# Mutating a minibinder against the DAC domain of DisA

A proline on a surface loop of the target sat among the side chains of a 67-residue minibinder, its ring touched from both of the binder's helices. The target was the DAC domain of the DNA integrity scanning protein DisA from Fusobacterium nucleatum subsp. nucleatum. Nothing was measured at the bench: every structure and outcome here was computed.

Target sequence: KQDLMDIIVKVAPGSPLREGVDYILDAGIGALIIIGYDDEVEKVRDGGFLIDCDYTPERIFELSKMDGAIILNDDCSKILYANVHVQPDNSYSTTESGTRHRTAERAAKHLKREVVAISERKKNVTLYKGNLKYRLKNFDE

Starting binder: MSPRARFLMAKAQVDDLVARVRAGNPSDELWDELFSKYDEFEYAQYLLRKTQKAVAAGLVPKGAPDQ

Backbone model:
Amino acid sequence: KQDLMDIIVKVAPGSPLREGVDYILDAGIGALIIIGYDDEVEKVRDGGFLIDCDYTPERIFELSKMDGAIILNDDCSKILYANVHVQPDNSYSTTESGTRHRTAERAAKHLKREVVAISERKKNVTLYKGNLKYRLKNFDE
Amino acid sequence: MSPRARFLMAKAQVDDLVARVRAGNPSDELWDELFSKYDEFEYAQYLLRKTQKAVAAGLVPKGAPDQ
């Protein structure tokens, strides 16, 4: 329950992270966002561009137009990398069917960090942290 | 109640519940209340965003209910 509260507070309506997520959803594009950076994140980072800029919802939206993942710092105050090919260890299990969501779930388990996956086709947002999976509700249905 | 007022009230309620959980030793009932109120907060944002998009698109006149 504590981990779930931590997730929902981070993506709560009106938060800077939520505003960026909403821009991406409204544009009908997908994204894969990893929250936090350390040696383990660096080990699974394959390529991408060093951005190292202050986070704004507009900036994460623009960067999400590139393929690959975006890496933020721990408190989501900076965008560190974009266009990253994330390669979590395949030994981490996933029940997801799509490539982006499978990578996201494995990454969250491997890195022990929050990972956000946005599906352009299903227009949904899923957050992973370790073994937890949380999907934002879709009220249009 | 306007979508903005509903949003602000829901935000205040969730903020209060989070603070009470963090004060320690929350009961199962307090956890249930927090997650239930969070769902209401998500719905309040959905209504506010839906209204804001309609106003921006010129589909709903300014001054309509729930503005």
């Amino acid at each position: 329950k504590q981990d779930l509260m931590d997730i929902i507070v981070k993506v709560a309506p009106g938060s800077p992270l939520r505003e960026g997520v909403d821009y991406i959803l409204d544009a009908g594009i997908g994204a894969l966002i990893i929250i936090g950076y350390d040696d383990e994140v660096e080990k699974v980072r394959d390529g991408g561009f060093l951005i190292d800029c202050d986070y704004t919802p507009e900036r994460i939206f623009e960067l999400s137009k590139m393929d690959g993942a975006i890496i933020l710092n721990d408190d989501c105050s900076k965008i560190l990398y974009a266009n990253v090919h994330v390669q979590p260890d395949n030994s981490y299990s996933t029940t997801e069917s799509g490539t982006r969501h499978r990578t996201a779930e494995r990454a969250a388990k491997h890195l022990k960090r929050e990972v956000v996956a946005i599906s352009e086709r299903k227009k949904n947002v899923t957050l992973y942290k370790g073994n937890l999976k949380y999907r934002l509700k879709n009220f249009d249905e | 109640m306007s979508p903005r007022a509903r949003f602000l009230m829901a935000k205040a309620q969730v903020d209060d519940l989070v603070a009470r959980v963090r004060a320690g030793n929350p009961s199962d009932e307090l956890w249930d209340e927090l997650f239930s109120k969070y769902d209401e907060f998500e719905y309040a944002q959905y209504l506010l965003r839906k209204t804001q998009k309609a106003v921006a698109a010129g589909l709903v006149p300014k001054g309509a209910p729930d503005q």

That proline was P13. Binder helix 2 ran from the target's N-terminal helix, past P13, to the target's acidic D22 and D26, with helix 1 adding contacts alongside. Each candidate was made from the parent sequence, meaning the best design up to that point.

1. F7W enlarged a phenylalanine on binder helix 1 that rested against target P13. Once the mutation was made, the binder was predicted to grip the target more tightly, and this candidate became the parent sequence. The tryptophan kept P13 and also reached target G14. Glycine leaves its backbone exposed, which may have given the broader ring a flat place to lie.

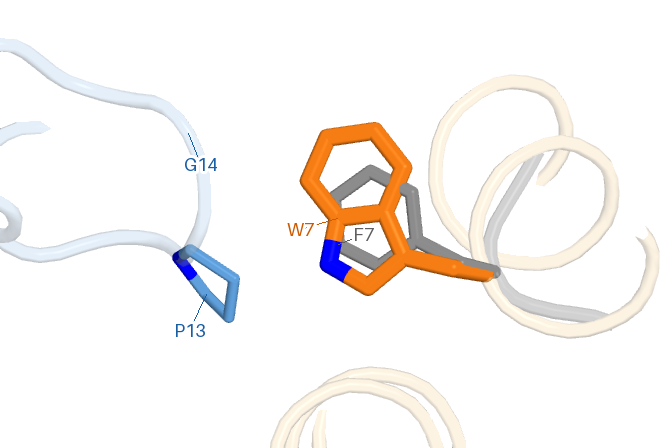
F7W beside target P13 and G14, with the old side chain in gray, the new one in orange and target residues in blue. Only one of the repeated predictions is pictured each time, with dashes for its possible hydrogen bonds; a bond that most other predictions lack is treated as absent in the text.

2. W31Q/Y46L replaced two aromatics on binder helix 2. W31 had covered target K1, Q2 and M5, while Y46 had leaned on target F139 and hydrogen-bonded to D140. After these mutations, predicted binding was far looser, and the pair was dropped. The model could not place the binder reliably, so there were no new contacts to read. Lost aromatic packing was a plausible cause, though neither mutation could be blamed individually.

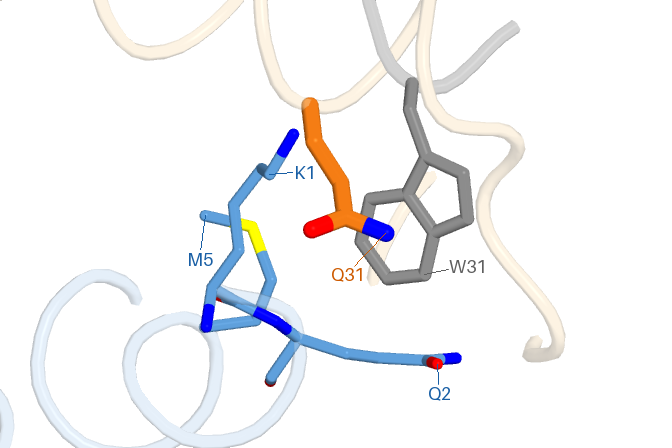
The W31Q mutation with target K1, Q2 and M5.

3. Y43F/Q45H changed a helix 2 tyrosine that touched target F139, and a glutamine that touched target P13 and hydrogen-bonded to D22. With this pair, modelled binding improved, and both mutations were carried forward. F43 and H45 made the same contacts as their predecessors, so the contacts did not explain the gain or show which mutation supplied it.

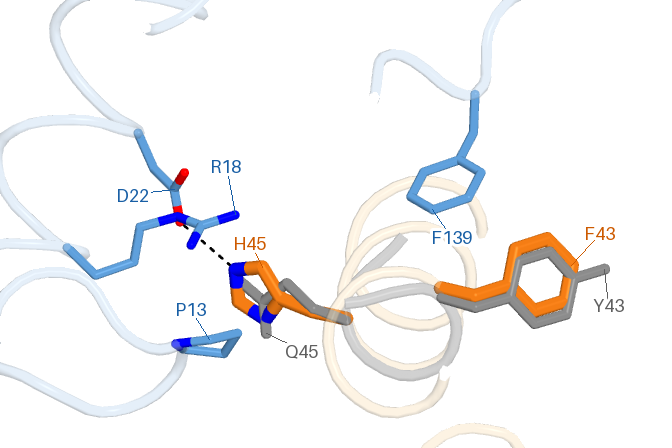
Y43F/Q45H among target P13, R18, D22 and F139.

4. K53Y put an aromatic ring late in helix 2, where the lysine had formed a salt bridge with target D26. Modelled in complex with the target, the variant seemed a weaker binder and was set aside. The tyrosine found no lasting partner, suggesting that this acidic spot was better served by a positive charge. Elsewhere, binder R22 met target M5, but binder D28 and D39 lost their respective contacts with target K1 and K137.

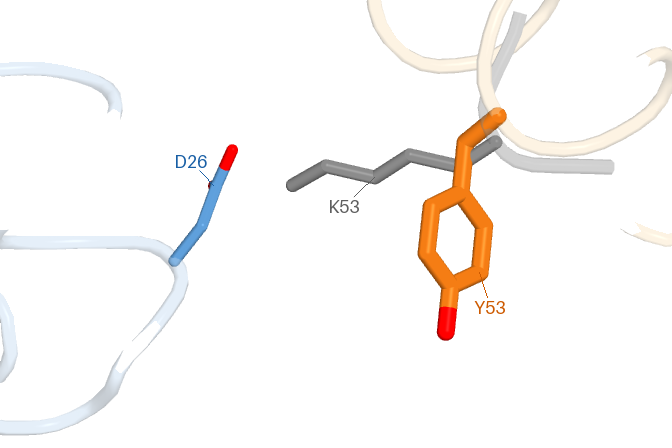
K53Y and target D26.

5. Y38W enlarged a residue in the middle of helix 2 that lay against target I8, A12 and P13. The prediction amounted to a slight improvement, enough for W38 to join the parent sequence. The tryptophan retained I8 and A12 and traded P13 for target V9. Its larger nonpolar face probably suited these aliphatic side chains a little better.

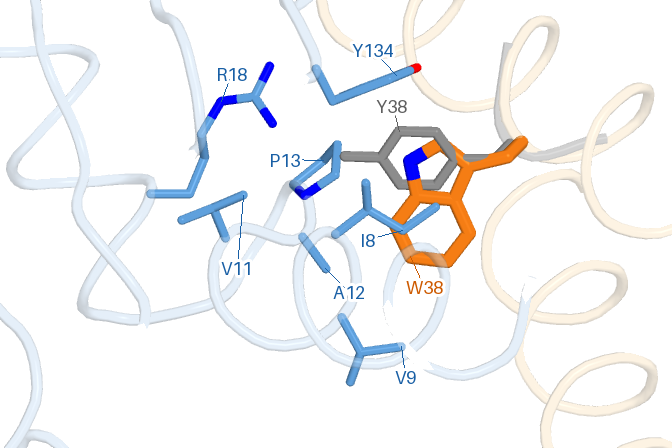
Y38W with target I8, V9, A12, P13 and their neighbors.

6. E42V/H45L made two polar positions on helix 2 hydrophobic. E42 had formed a salt bridge with target R18 while touching P13 and F139, and H45 had touched target P13 and hydrogen-bonded to D22. Once both were replaced, the binder was expected to hold the target far more loosely, and the parent sequence stayed. No trustworthy bound arrangement emerged. Valine and leucine cannot supply those polar bonds, so the target's charges may have been left unpartnered, but each mutation's share was unknown.

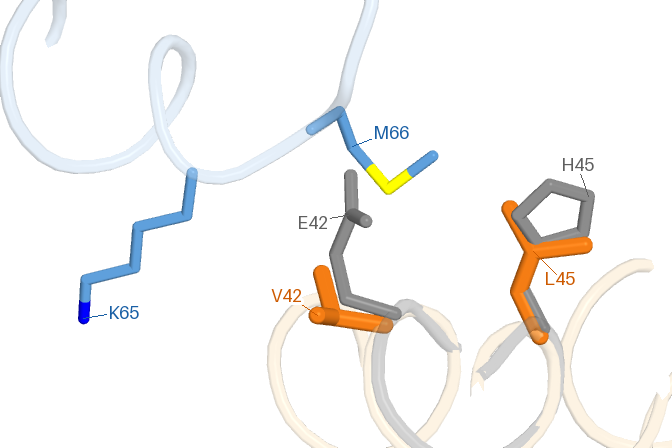
E42V/H45L, with the parent binder overlaid on the new pose and target K65 and M66 drawn.

7. G58K added a charged side chain to a binder loop, at a glycine with no persistent target contact. After G58K, the model suggested binding much as before, and the mutation was not kept. The lysine did not engage the target either, presumably because it sat too far away. Binder R49 gained a hydrogen bond to the backbone of target D22, with no evident benefit.

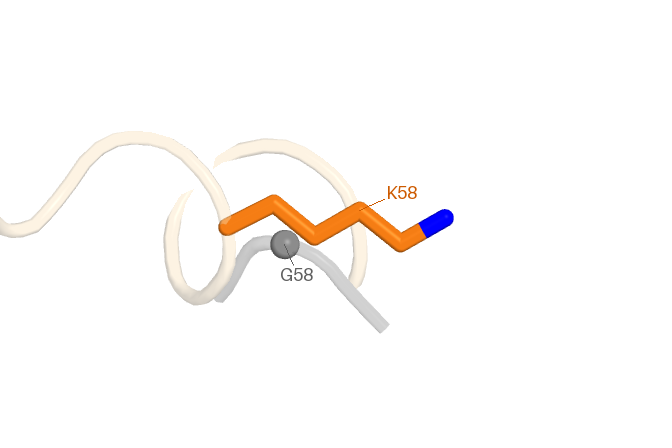
G58K, with no target residue near enough to be drawn.

8. F41W/F43Y altered two helix 2 phenylalanines, the first resting on target P13 and the second on target F139. With these mutations, predicted binding held steady, leaving the parent sequence unchanged. W41 spread to target A12 as well as P13, and Y43 stayed on F139. Among other shifts, binder W38 reached P13 while binder W7 lost target G14. Both positions appeared to accept another aromatic, although opposing effects could have cancelled.

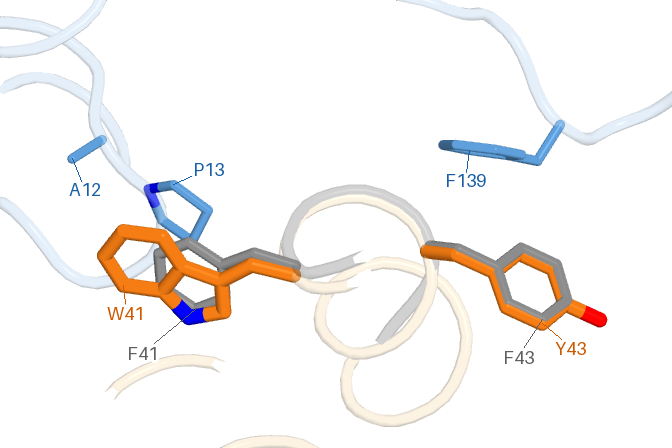
F41W/F43Y beside target A12, P13 and F139.

9. W31Y put a smaller aromatic in place of the tryptophan covering target K1, Q2 and M5. In the modelled complex, the variant seemed no different as a binder, so W31 remained. The tyrosine held K1 and Q2 but let go of M5. Binder F35 picked up M5 and binder D32 formed a salt bridge with K1, which may have made up the difference.

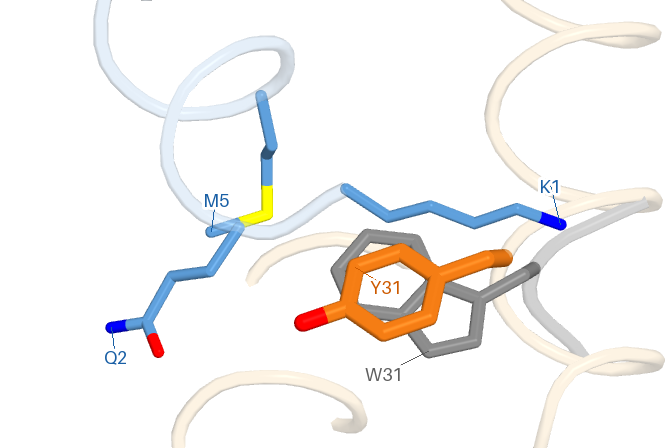
W31Y against target K1, Q2 and M5.

10. L34T shortened a helix 2 leucine that sat against target M5. In sum, the computed change was neutral, and it was not adopted. The threonine only grazed M5, and binder V18 and V21 also lost that methionine, but binder F35 and W38 closed in on it, with F35 leaving target I8. The flexible methionine apparently could be covered in more than one way.

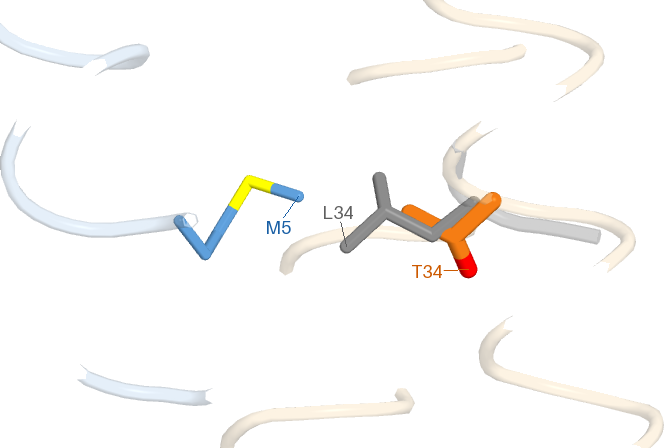
L34T next to target M5.

11. W31D/Y46R introduced charges where W31 had covered target K1, Q2 and M5, and where Y46 had touched target F139 and D140, hydrogen-bonding to the latter. Once the pair was in place, the predicted grip was far looser than that of the parent sequence, and the candidate was discarded. D31 scarcely reached K1. R46 still touched F139 but lost D140 and came close to the target's positively charged R18. Binder V18 and V21 also slipped off M5. Lost packing and charge repulsion could both have contributed.

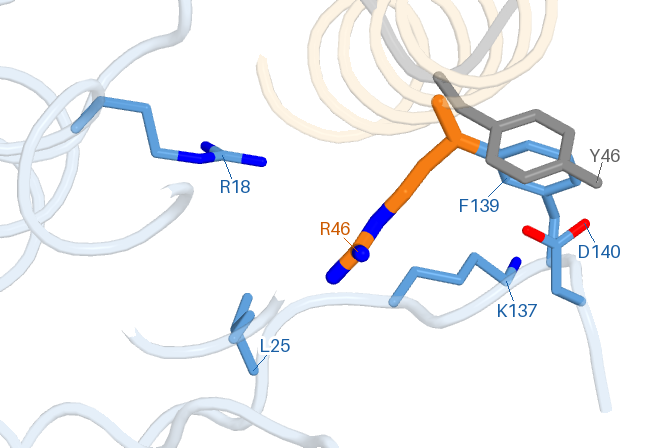
The Y46R mutation with target R18, L25, K137, F139 and D140.

12. W31P exchanged the same tryptophan, over target K1, Q2 and M5, for proline. After this mutation, the binder was predicted to bind more loosely, and the parent sequence stood. The proline made no stable contact with the target, and binder F35 lost target I8, although binder V21 and N25 gained backbone hydrogen bonds to target Q2. Since tyrosine had been tolerated here, the missing aromatic face was a likely cause, perhaps compounded by proline's tendency to disturb helices.

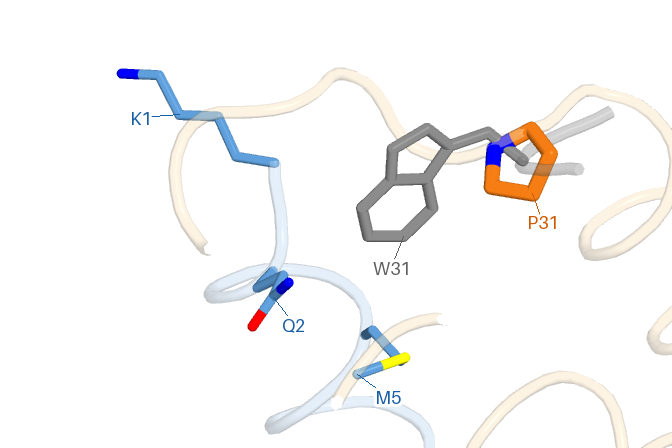
W31P with target K1, Q2 and M5.

13. H45N replaced the histidine that touched target P13 and hydrogen-bonded to target D22. With H45N, computed binding weakened slightly, so the histidine was retained. The asparagine kept P13 but lost the hydrogen bond. Glutamine and histidine had both made that bond, which suggested that asparagine was just too short.

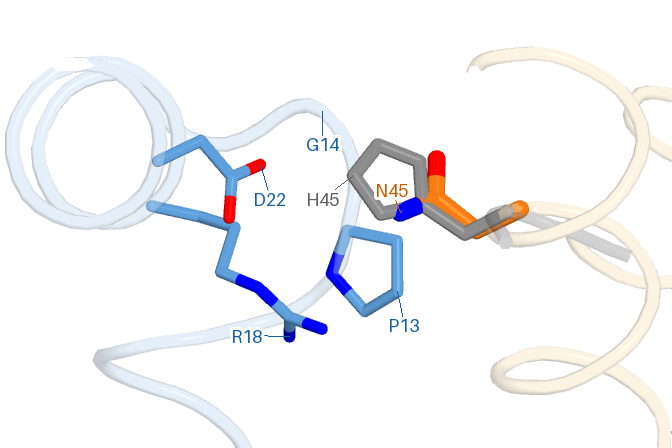
H45N near target P13, G14, R18 and D22.

14. W7F restored the original phenylalanine where tryptophan had spanned target P13 and G14. Modelled with the target, this variant seemed to bind about as well as the parent sequence, and W7 stayed. The phenylalanine touched only P13. The contacts did not explain why F7W had helped earlier while its reversal made little difference; the mutations acquired in between may have made G14 less important.

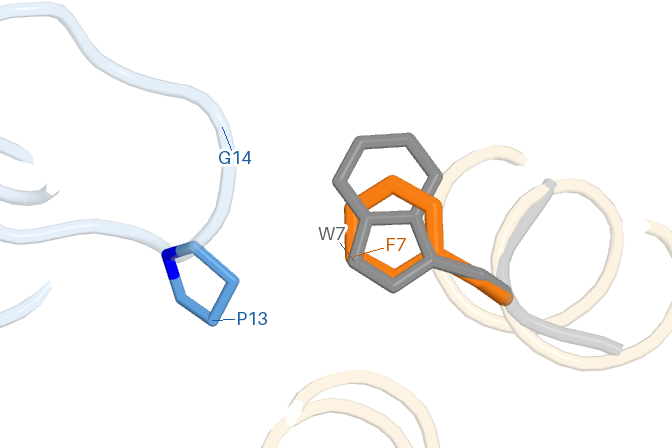
W7F beside target P13 and G14.

The best design overall was candidate 5, carrying F7W/Y38W/Y43F/Q45H. Its interface was modelled with confidence, and it was predicted to bind far better than the starting binder.

Final sequence: MSPRARWLMAKAQVDDLVARVRAGNPSDELWDELFSKWDEFEFAHYLLRKTQKAVAAGLVPKGAPDQ

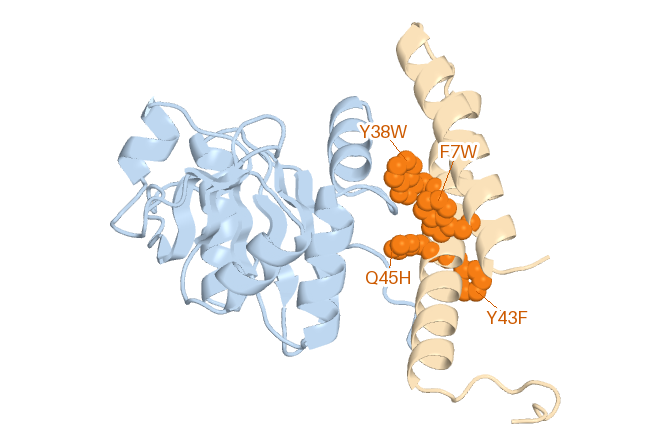
The whole final complex, with the target in pale blue, the binder in pale orange and the side chains that differ from the start as orange spheres.

The predictions favored aromatic cover over the target's N-terminal stretch. That meant tryptophan or tyrosine at binder position 31 and, by a small margin, tryptophan at 38 against target I8, V9 and A12. Binder V18, V21, L34 and F35 completed this patch, though position 34 tolerated threonine. Aromatics at binder positions 7 and 41 met target P13, and those at 43 and 46 met target F139, with some latitude in ring type at 7, 41 and 43.

Around that packing, the predictions favored polar partners for the target's charges: a hydrogen-bonding side chain at binder position 45 long enough to reach target D22, and lysine at 53 for target D26. The best design also paired binder E42 with target R18, binder Y46 with target D140, and binder R49 with target D22 and D26, though none of these was tested alone. The changes to avoid were proline at 31, tyrosine at 53 and, above all, removing the aromatics at 31 and 46 together or making both 42 and 45 hydrophobic.